The target was the chloroplast 50S ribosomal protein L23: MKKIEDSNTLVFIVDLRAGKKKIKDAVKKMYDIQTKKVNTLIRPDGTKKAYVRLTPDYDALDVANKIGII

The starting antibody Fv, with its heavy chain (HC) and light chain (LC) each numbered sequentially, was: VH: EVQLVQSGAEVKKPGASVKVSCKASGYDFEKYNIHWVRQAPGQGLEWIGGILVFFGQPFYRRKFQGRVTMTADTSTSTVYMELSSLRSEDTAVYYCARVATPLSQYFAYWGQGTLVTVSS VL: DVQVTQSPSSLSASVGDRVTITCRSSQSLLSKYYENFFSWYLHKPGKAPQLLIYEVSNRASGVPDRFSGSGSGTDFTLTISSLQPEDFATYYCQQVYLGQSTFGQGTKVEIK

The predicted pose of the binder on its target:
Amino acid sequence: MKKIEDSNTLVFIVDLRAGKKKIKDAVKKMYDIQTKKVNTLIRPDGTKKAYVRLTPDYDALDVANKIGII
Amino acid sequence: EVQLVQSGAEVKKPGASVKVSCKASGYDFEKYNIHWVRQAPGQGLEWIGGILVFFGQPFYRRKFQGRVTMTADTSTSTVYMELSSLRSEDTAVYYCARVATPLSQYFAYWGQGTLVTVSS
Amino acid sequence: DVQVTQSPSSLSASVGDRVTITCRSSQSLLSKYYENFFSWYLHKPGKAPQLLIYEVSNRASGVPDRFSGSGSGTDFTLTISSLQPEDFATYYCQQVYLGQSTFGQGTKVEIK
Repeated sequence: MKKIEDSNTLVFIVDLRAGKKKIKDAVKKMYDIQTKKVNTLIRPDGTKKAYVRLTPDYDALDVANKIGII
Repeated sequence: EVQLVQSGAEVKKPGASVKVSCKASGYDFEKYNIHWVRQAPGQGLEWIGGILVFFGQPFYRRKFQGRVTMTADTSTSTVYMELSSLRSEDTAVYYCARVATPLSQYFAYWGQGTLVTVSS
Repeated sequence: DVQVTQSPSSLSASVGDRVTITCRSSQSLLSKYYENFFSWYLHKPGKAPQLLIYEVSNRASGVPDRFSGSGSGTDFTLTISSLQPEDFATYYCQQVYLGQSTFGQGTKVEIK
């Protein structure tokens, strides 16, 4: 919750081959929300996380609560 | 027409696992999350968890963390819920349910239910 | 974890009666972030649950006008203004908080 609330950022687990633009476009298409920045990180276990920062007119905590991600 | 069709009834022994399927049709499968809700005999509805189908990313009620696995197969438009280390109190009707909109967690469409019986 | 207490657990009523069911959450919904997080369902034996009310007060598609929802903060109410024969069922509220869904214990509405 702290990351979502403090930085207006959603966190997804994504396919290793998913690039930042693909993730940004998917979030917009699926949820009709705008993103400011997407960063990705590959974890030691081989999973990829996407950190999707929303524009100020969207609230990441509200979105996360609606779709079930923490 | 949105439809969710679940696999048939299961009888299991304590300690076993069960995997219930939920085949979706009539909508864009990846756009909507699927959740699982159960009802034990004489009890109320209990939410188990859900899956962000597009991402293949599950999220579980804490009570079930470590015992439940939810997956999605986009090639067959099917979601699965596997519950392991079964106990008699896991005897219930298990429902899959689709959210009303992509940005919601209220369930507009439900499967027919799958009875899972856990008995020695 | 959020707890949702539903009351009464059961009631007996006649066709035409006004029925009120309440749910109380252990967690307040005062923030705009959570404004759409309360729903009501109807459940009959042998059938799947049916969404009645979403986002506190909105009727789902095909739900008759006799069903209404209201509430704020920690207290939420489902009202059936004139009970019909098909309304004898168990009713559940649902709250979503921090990505977790919690159902109330249920209210069984029985014919008198």

All structures and outcomes here were predicted by computer, and none was tested experimentally.

## Design 1: LC K32N

LC K32N, in CDR-L1, ranked about level with the starting design. Neither the lysine nor the shorter, neutral asparagine kept in contact with the target, so there was little to gain or lose. The lysine stayed.

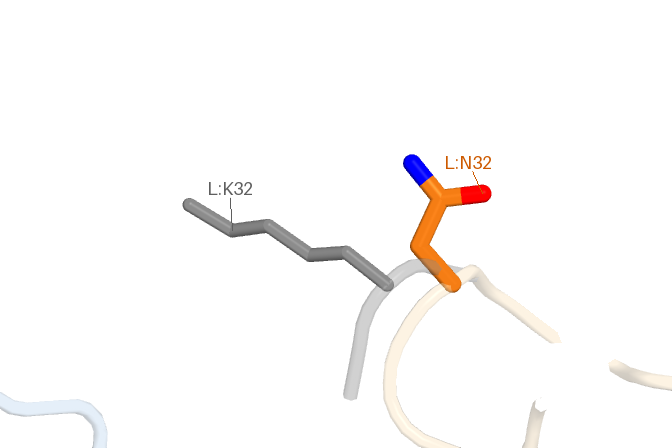
LC K32N, with no target residue near enough to draw; close-ups show the old side chain in gray, the new one in orange and any target residues in blue. Throughout, dashed lines are the polar contacts of just the one model drawn; the text counts only contacts that most of the models share.

## Design 2: HC E30H

HC E30H, in CDR-H1, left the ranking essentially unchanged and was not kept. Glutamate and histidine both just grazed target M30, suggesting that the negative charge mattered little here.

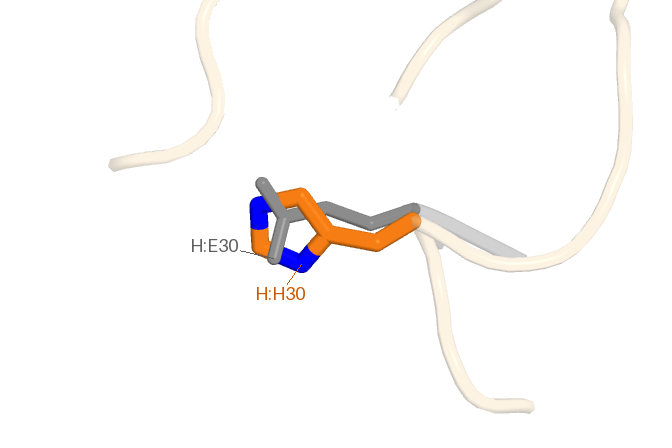
HC E30H, with no target residue close enough to show.

## Design 3: LC F38L

With LC F38L in CDR-L1, the design roughly tied with the start. Neither the aromatic ring nor the smaller leucine made lasting contact with the target, and the starting sequence remained the best design so far.

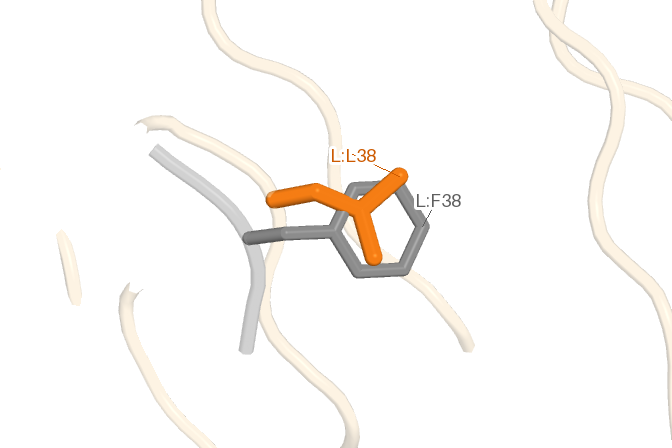
LC F38L, with no target residue within drawing range.

## Design 4: HC F54W

HC F54W, in CDR-H2, came out ahead in the prediction. Phenylalanine had rested against A26 and M30 on a target helix. Tryptophan kept those contacts and reached along the helix to K22 and I23, while HC P102 also picked up target M30.

The larger ring probably helped by covering more nonpolar surface, which can include the hydrocarbon stem of a lysine. The mutation was carried forward.

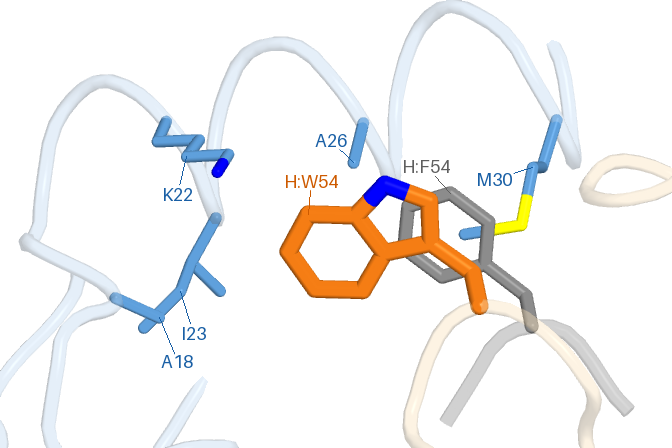
HC F54W with target A18, K22, I23, A26 and M30.

## Design 5: HC F55Y

Next door, HC F55Y ranked far worse than the best design so far. Phenylalanine had nestled among target F12 and V14 on a strand and M30 on the helix. With tyrosine, the antibody could not be placed reliably, leaving no new contacts to interpret. The added hydroxyl may have been a poor match for this greasy patch, since burying a polar group costs it its bonds to water.

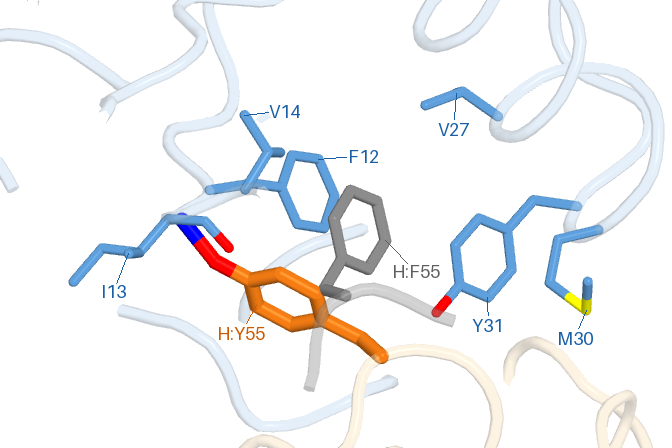
HC F55Y with target F12, I13, V14, V27, M30 and Y31.

## Design 6: HC S104Y

HC S104Y, in CDR-H3, was predicted to destabilize the complex severely and was dropped. Serine had only brushed target K66, whereas tyrosine lay against it, and LC Y33 gained contact with target D59. Those additions did not explain the loss, though a bulky ring may have strained the loop.

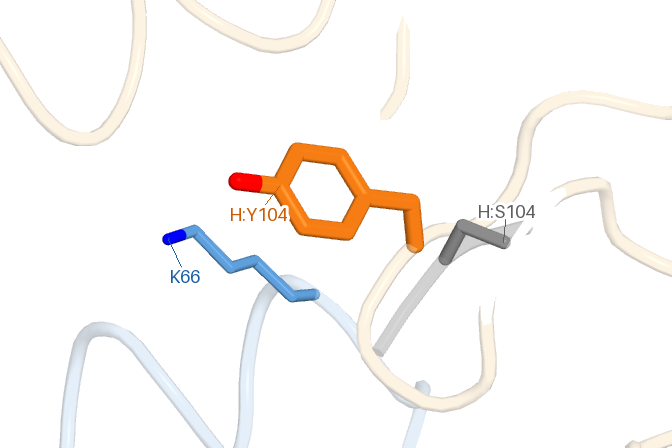
HC S104Y beside target K66.

## Design 7: HC F59Y

HC F59Y, in CDR-H2, came out behind in the prediction. Tyrosine preserved the ring's contact with target G68 and added a hydrogen bond to the backbone of target I67, but HC P102 lost touch with target M30. The new bond may not have repaid that loss and the cost of removing water from the hydroxyl. Phenylalanine stayed.

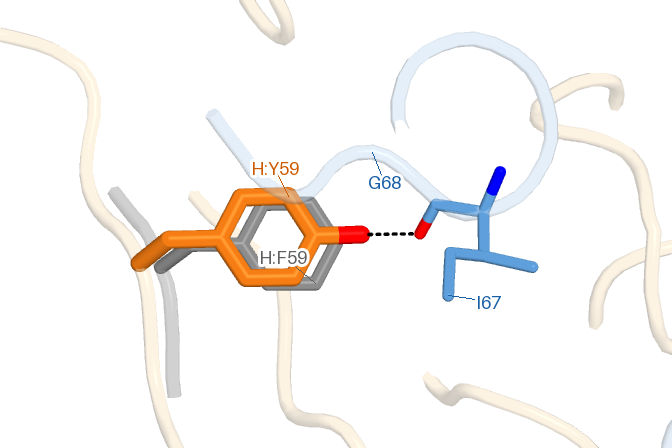
HC F59Y with target I67 and G68.

## Design 8: HC L103W

The CDR-H3 mutation HC L103W ranked far below the best design so far. Leucine had leaned on target Y31, while the tryptophan version yielded no trustworthy arrangement of the complex. Both side chains are hydrophobic, so size or shape was the likelier problem.

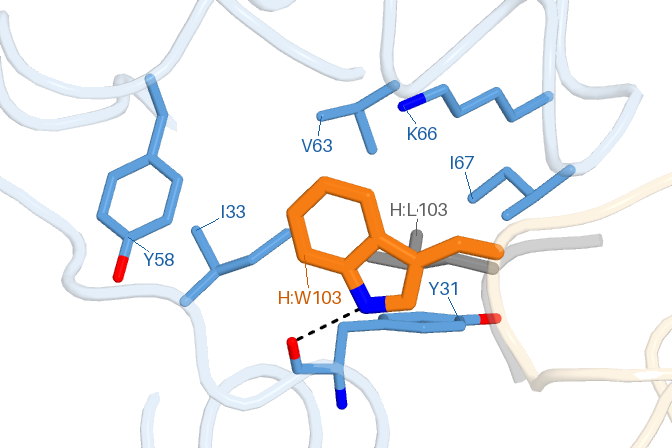
HC L103W with target Y31, I33, Y58, V63, K66 and I67.

## Design 9: HC P102W

HC P102W, in the same loop, fell far behind in the prediction and was discarded. Proline had sat against target M30 and Y31, but with tryptophan the antibody's placement became uncertain. Proline is compact and restricts the backbone, so either extra bulk or a looser loop could have been responsible.

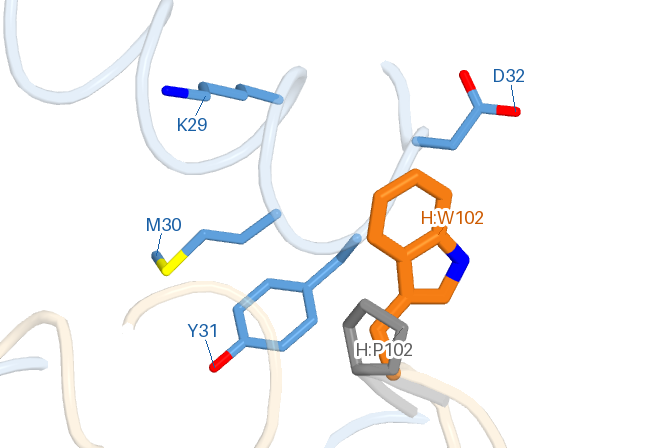
HC P102W with target K29, M30, Y31 and D32.

## Design 10: HC L103D

HC L103D ranked worse than the best design so far. Where leucine had pressed against target Y31, aspartate only skimmed Y31, K66 and I67, and HC K31 lost its contact with target M30. A short, charged side chain apparently could not replace the hydrophobic packing, even near a lysine. Together with the tryptophan result, this suggested a preference for a medium-sized nonpolar residue.

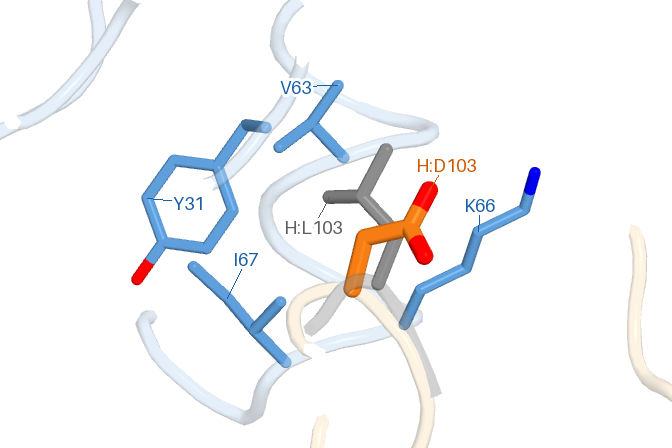
HC L103D with target Y31, V63, K66 and I67.

## Design 11: HC Q57W

HC Q57W, in CDR-H2, was predicted to destabilize the complex greatly, so glutamine stayed. It had both touched target I13 and hydrogen-bonded to that residue's backbone. Tryptophan gave no dependable model of the complex. A slim, flexible amide plausibly suited the target strand better than a rigid double ring.

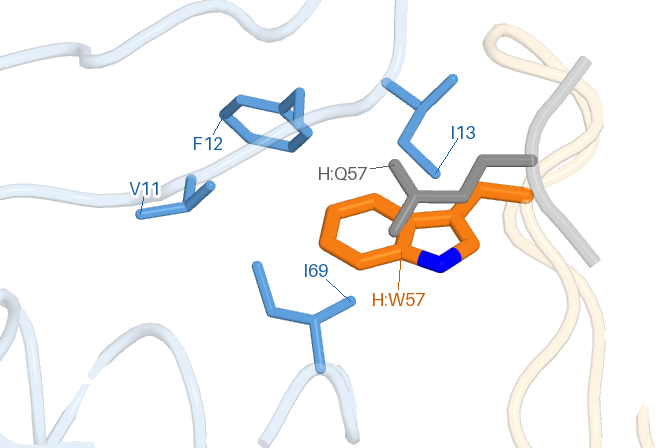
HC Q57W with target V11, F12, I13 and I69.

## Design 12: HC P58A and HC A100G

Together, HC P58A in CDR-H2 and HC A100G in CDR-H3 ranked better. Neither position touched the target consistently before or after, but elsewhere LC K32 formed a salt bridge with target D59.

Both mutations allow more backbone freedom, which may have let the loops settle differently. Their effects could not be separated, and both became part of the best design so far.

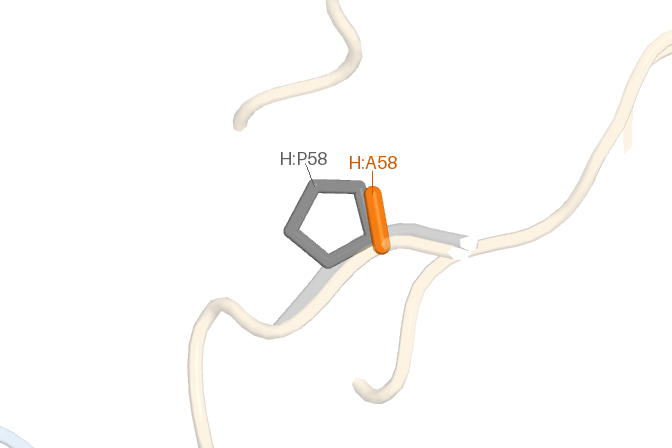
HC P58A, with no target residue near enough to appear.

## Design 13: HC E30F and HC Q105E

Pairing HC E30F in CDR-H1 with HC Q105E in CDR-H3 put the design far behind in the prediction. HC position 30 still only grazed target M30. Glutamine at HC 105 had hydrogen-bonded to the backbone of target N65 and touched I67, whereas glutamate lay against K66 instead.

LC L98 and LC G99 gained backbone hydrogen bonds to target N65, but HC D28 lost its salt bridge to target K29, and HC W54 lost target K22 and I23. Charged glutamate cannot donate a side-chain hydrogen bond as glutamine does, which might have shifted the interface, though neither mutation was tested alone. Both were dropped.

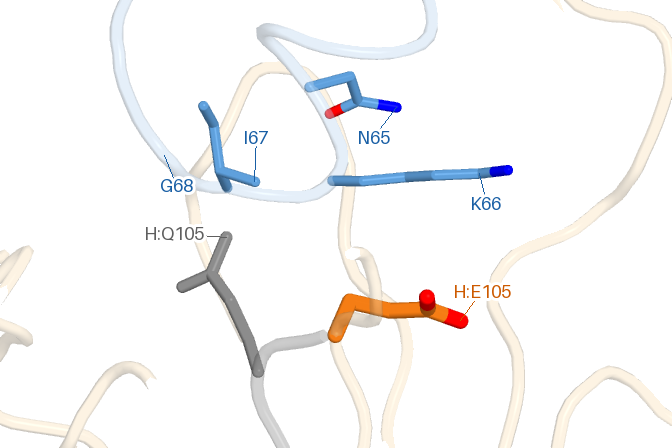
HC Q105E with target N65, K66, I67 and G68.

## Design 14: HC F55Y and LC F37Y

HC F55Y combined with LC F37Y, in CDR-L1, ranked far worse than the best design so far. HC Y55 kept target F12 but traded V14 and M30 for contact with I13 and a hydrogen bond to its backbone. LC Y37 kept target K66, gave up N65 and hydrogen-bonded to D62.

Neighbors shifted too. HC W54 left target K22 and gained F12 and Y31, HC L52 lost target F12, and the bridge from HC D28 to target K29 broke. HC F55Y had already fared badly alone, making it the likely culprit even with a hydrogen bond partner. The effect of LC F37Y remained unknown.

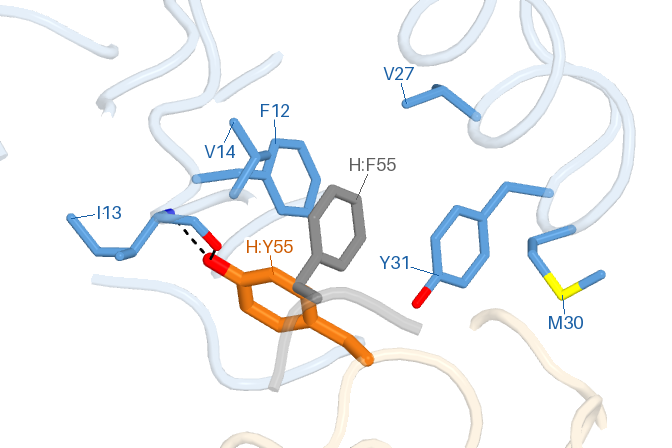
HC F55Y among target F12, I13, V14, V27, M30 and Y31.

## Design 15: LC L98E

LC L98E, in CDR-L3, was predicted to stabilize the complex and was kept. Glutamate rested against target I70, as leucine had. Contact with target N65 passed from LC Y34 to LC Y33, and the salt bridge between LC K32 and target D59 disappeared. These contacts offered no clear reason for the gain.

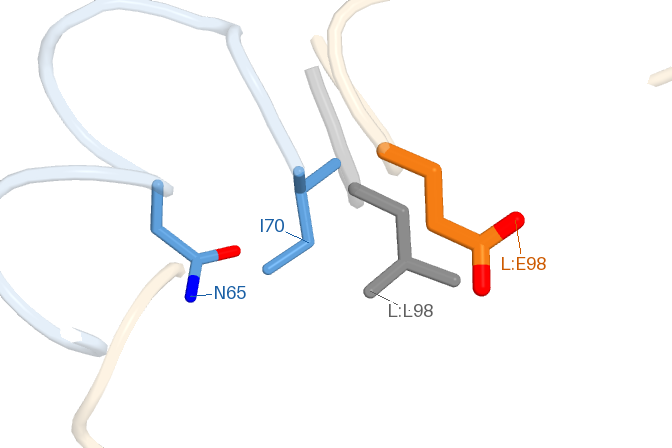
LC L98E with target N65 and I70.

## What the predictions favored

The best design overall carried HC F54W, HC P58A, HC A100G and LC L98E. It ranked far better than the start, with a confidently predicted interface.

Its sequence was: VH: EVQLVQSGAEVKKPGASVKVSCKASGYDFEKYNIHWVRQAPGQGLEWIGGILVWFGQAFYRRKFQGRVTMTADTSTSTVYMELSSLRSEDTAVYYCARVGTPLSQYFAYWGQGTLVTVSS VL: DVQVTQSPSSLSASVGDRVTITCRSSQSLLSKYYENFFSWYLHKPGKAPQLLIYEVSNRASGVPDRFSGSGSGTDFTLTISSLQPEDFATYYCQQVYEGQSTFGQGTKVEIK

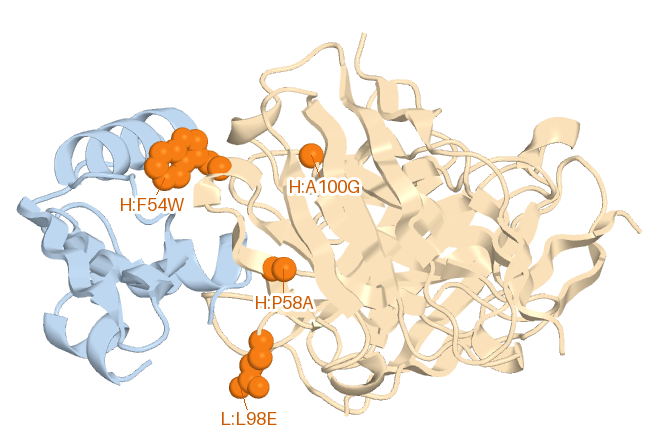
The final complex, with the target in pale blue, the antibody in pale orange and side chains that differ from the start as orange spheres.

The predictions favored a hydrophobic CDR-H2: tryptophan at HC 54 along target K22, I23, A26 and M30, and phenylalanine at HC 55 against target F12, V14 and M30, with HC L52 covering target F12, I67 and I69. Against target Y31, they preferred modest nonpolar side chains, proline at HC 102 and leucine at HC 103.

Around that core, side-chain amides bonded to the target's backbone: HC Q57 to I13, HC N33 to I67 and HC Q105 to N65. HC D28 paired with target K29, while the aromatic LC Y33 and LC F37 lay along the target stretch from D59 to K66. Glutamate was favored at LC 98, as was the combination of alanine at HC 58 and glycine at HC 100.

The changes to avoid, by these predictions, were large aromatics at HC 57, 102, 103 and 104, aspartate at HC 103, and tyrosine in place of phenylalanine at HC 55 or 59, even where it offered a new hydrogen bond.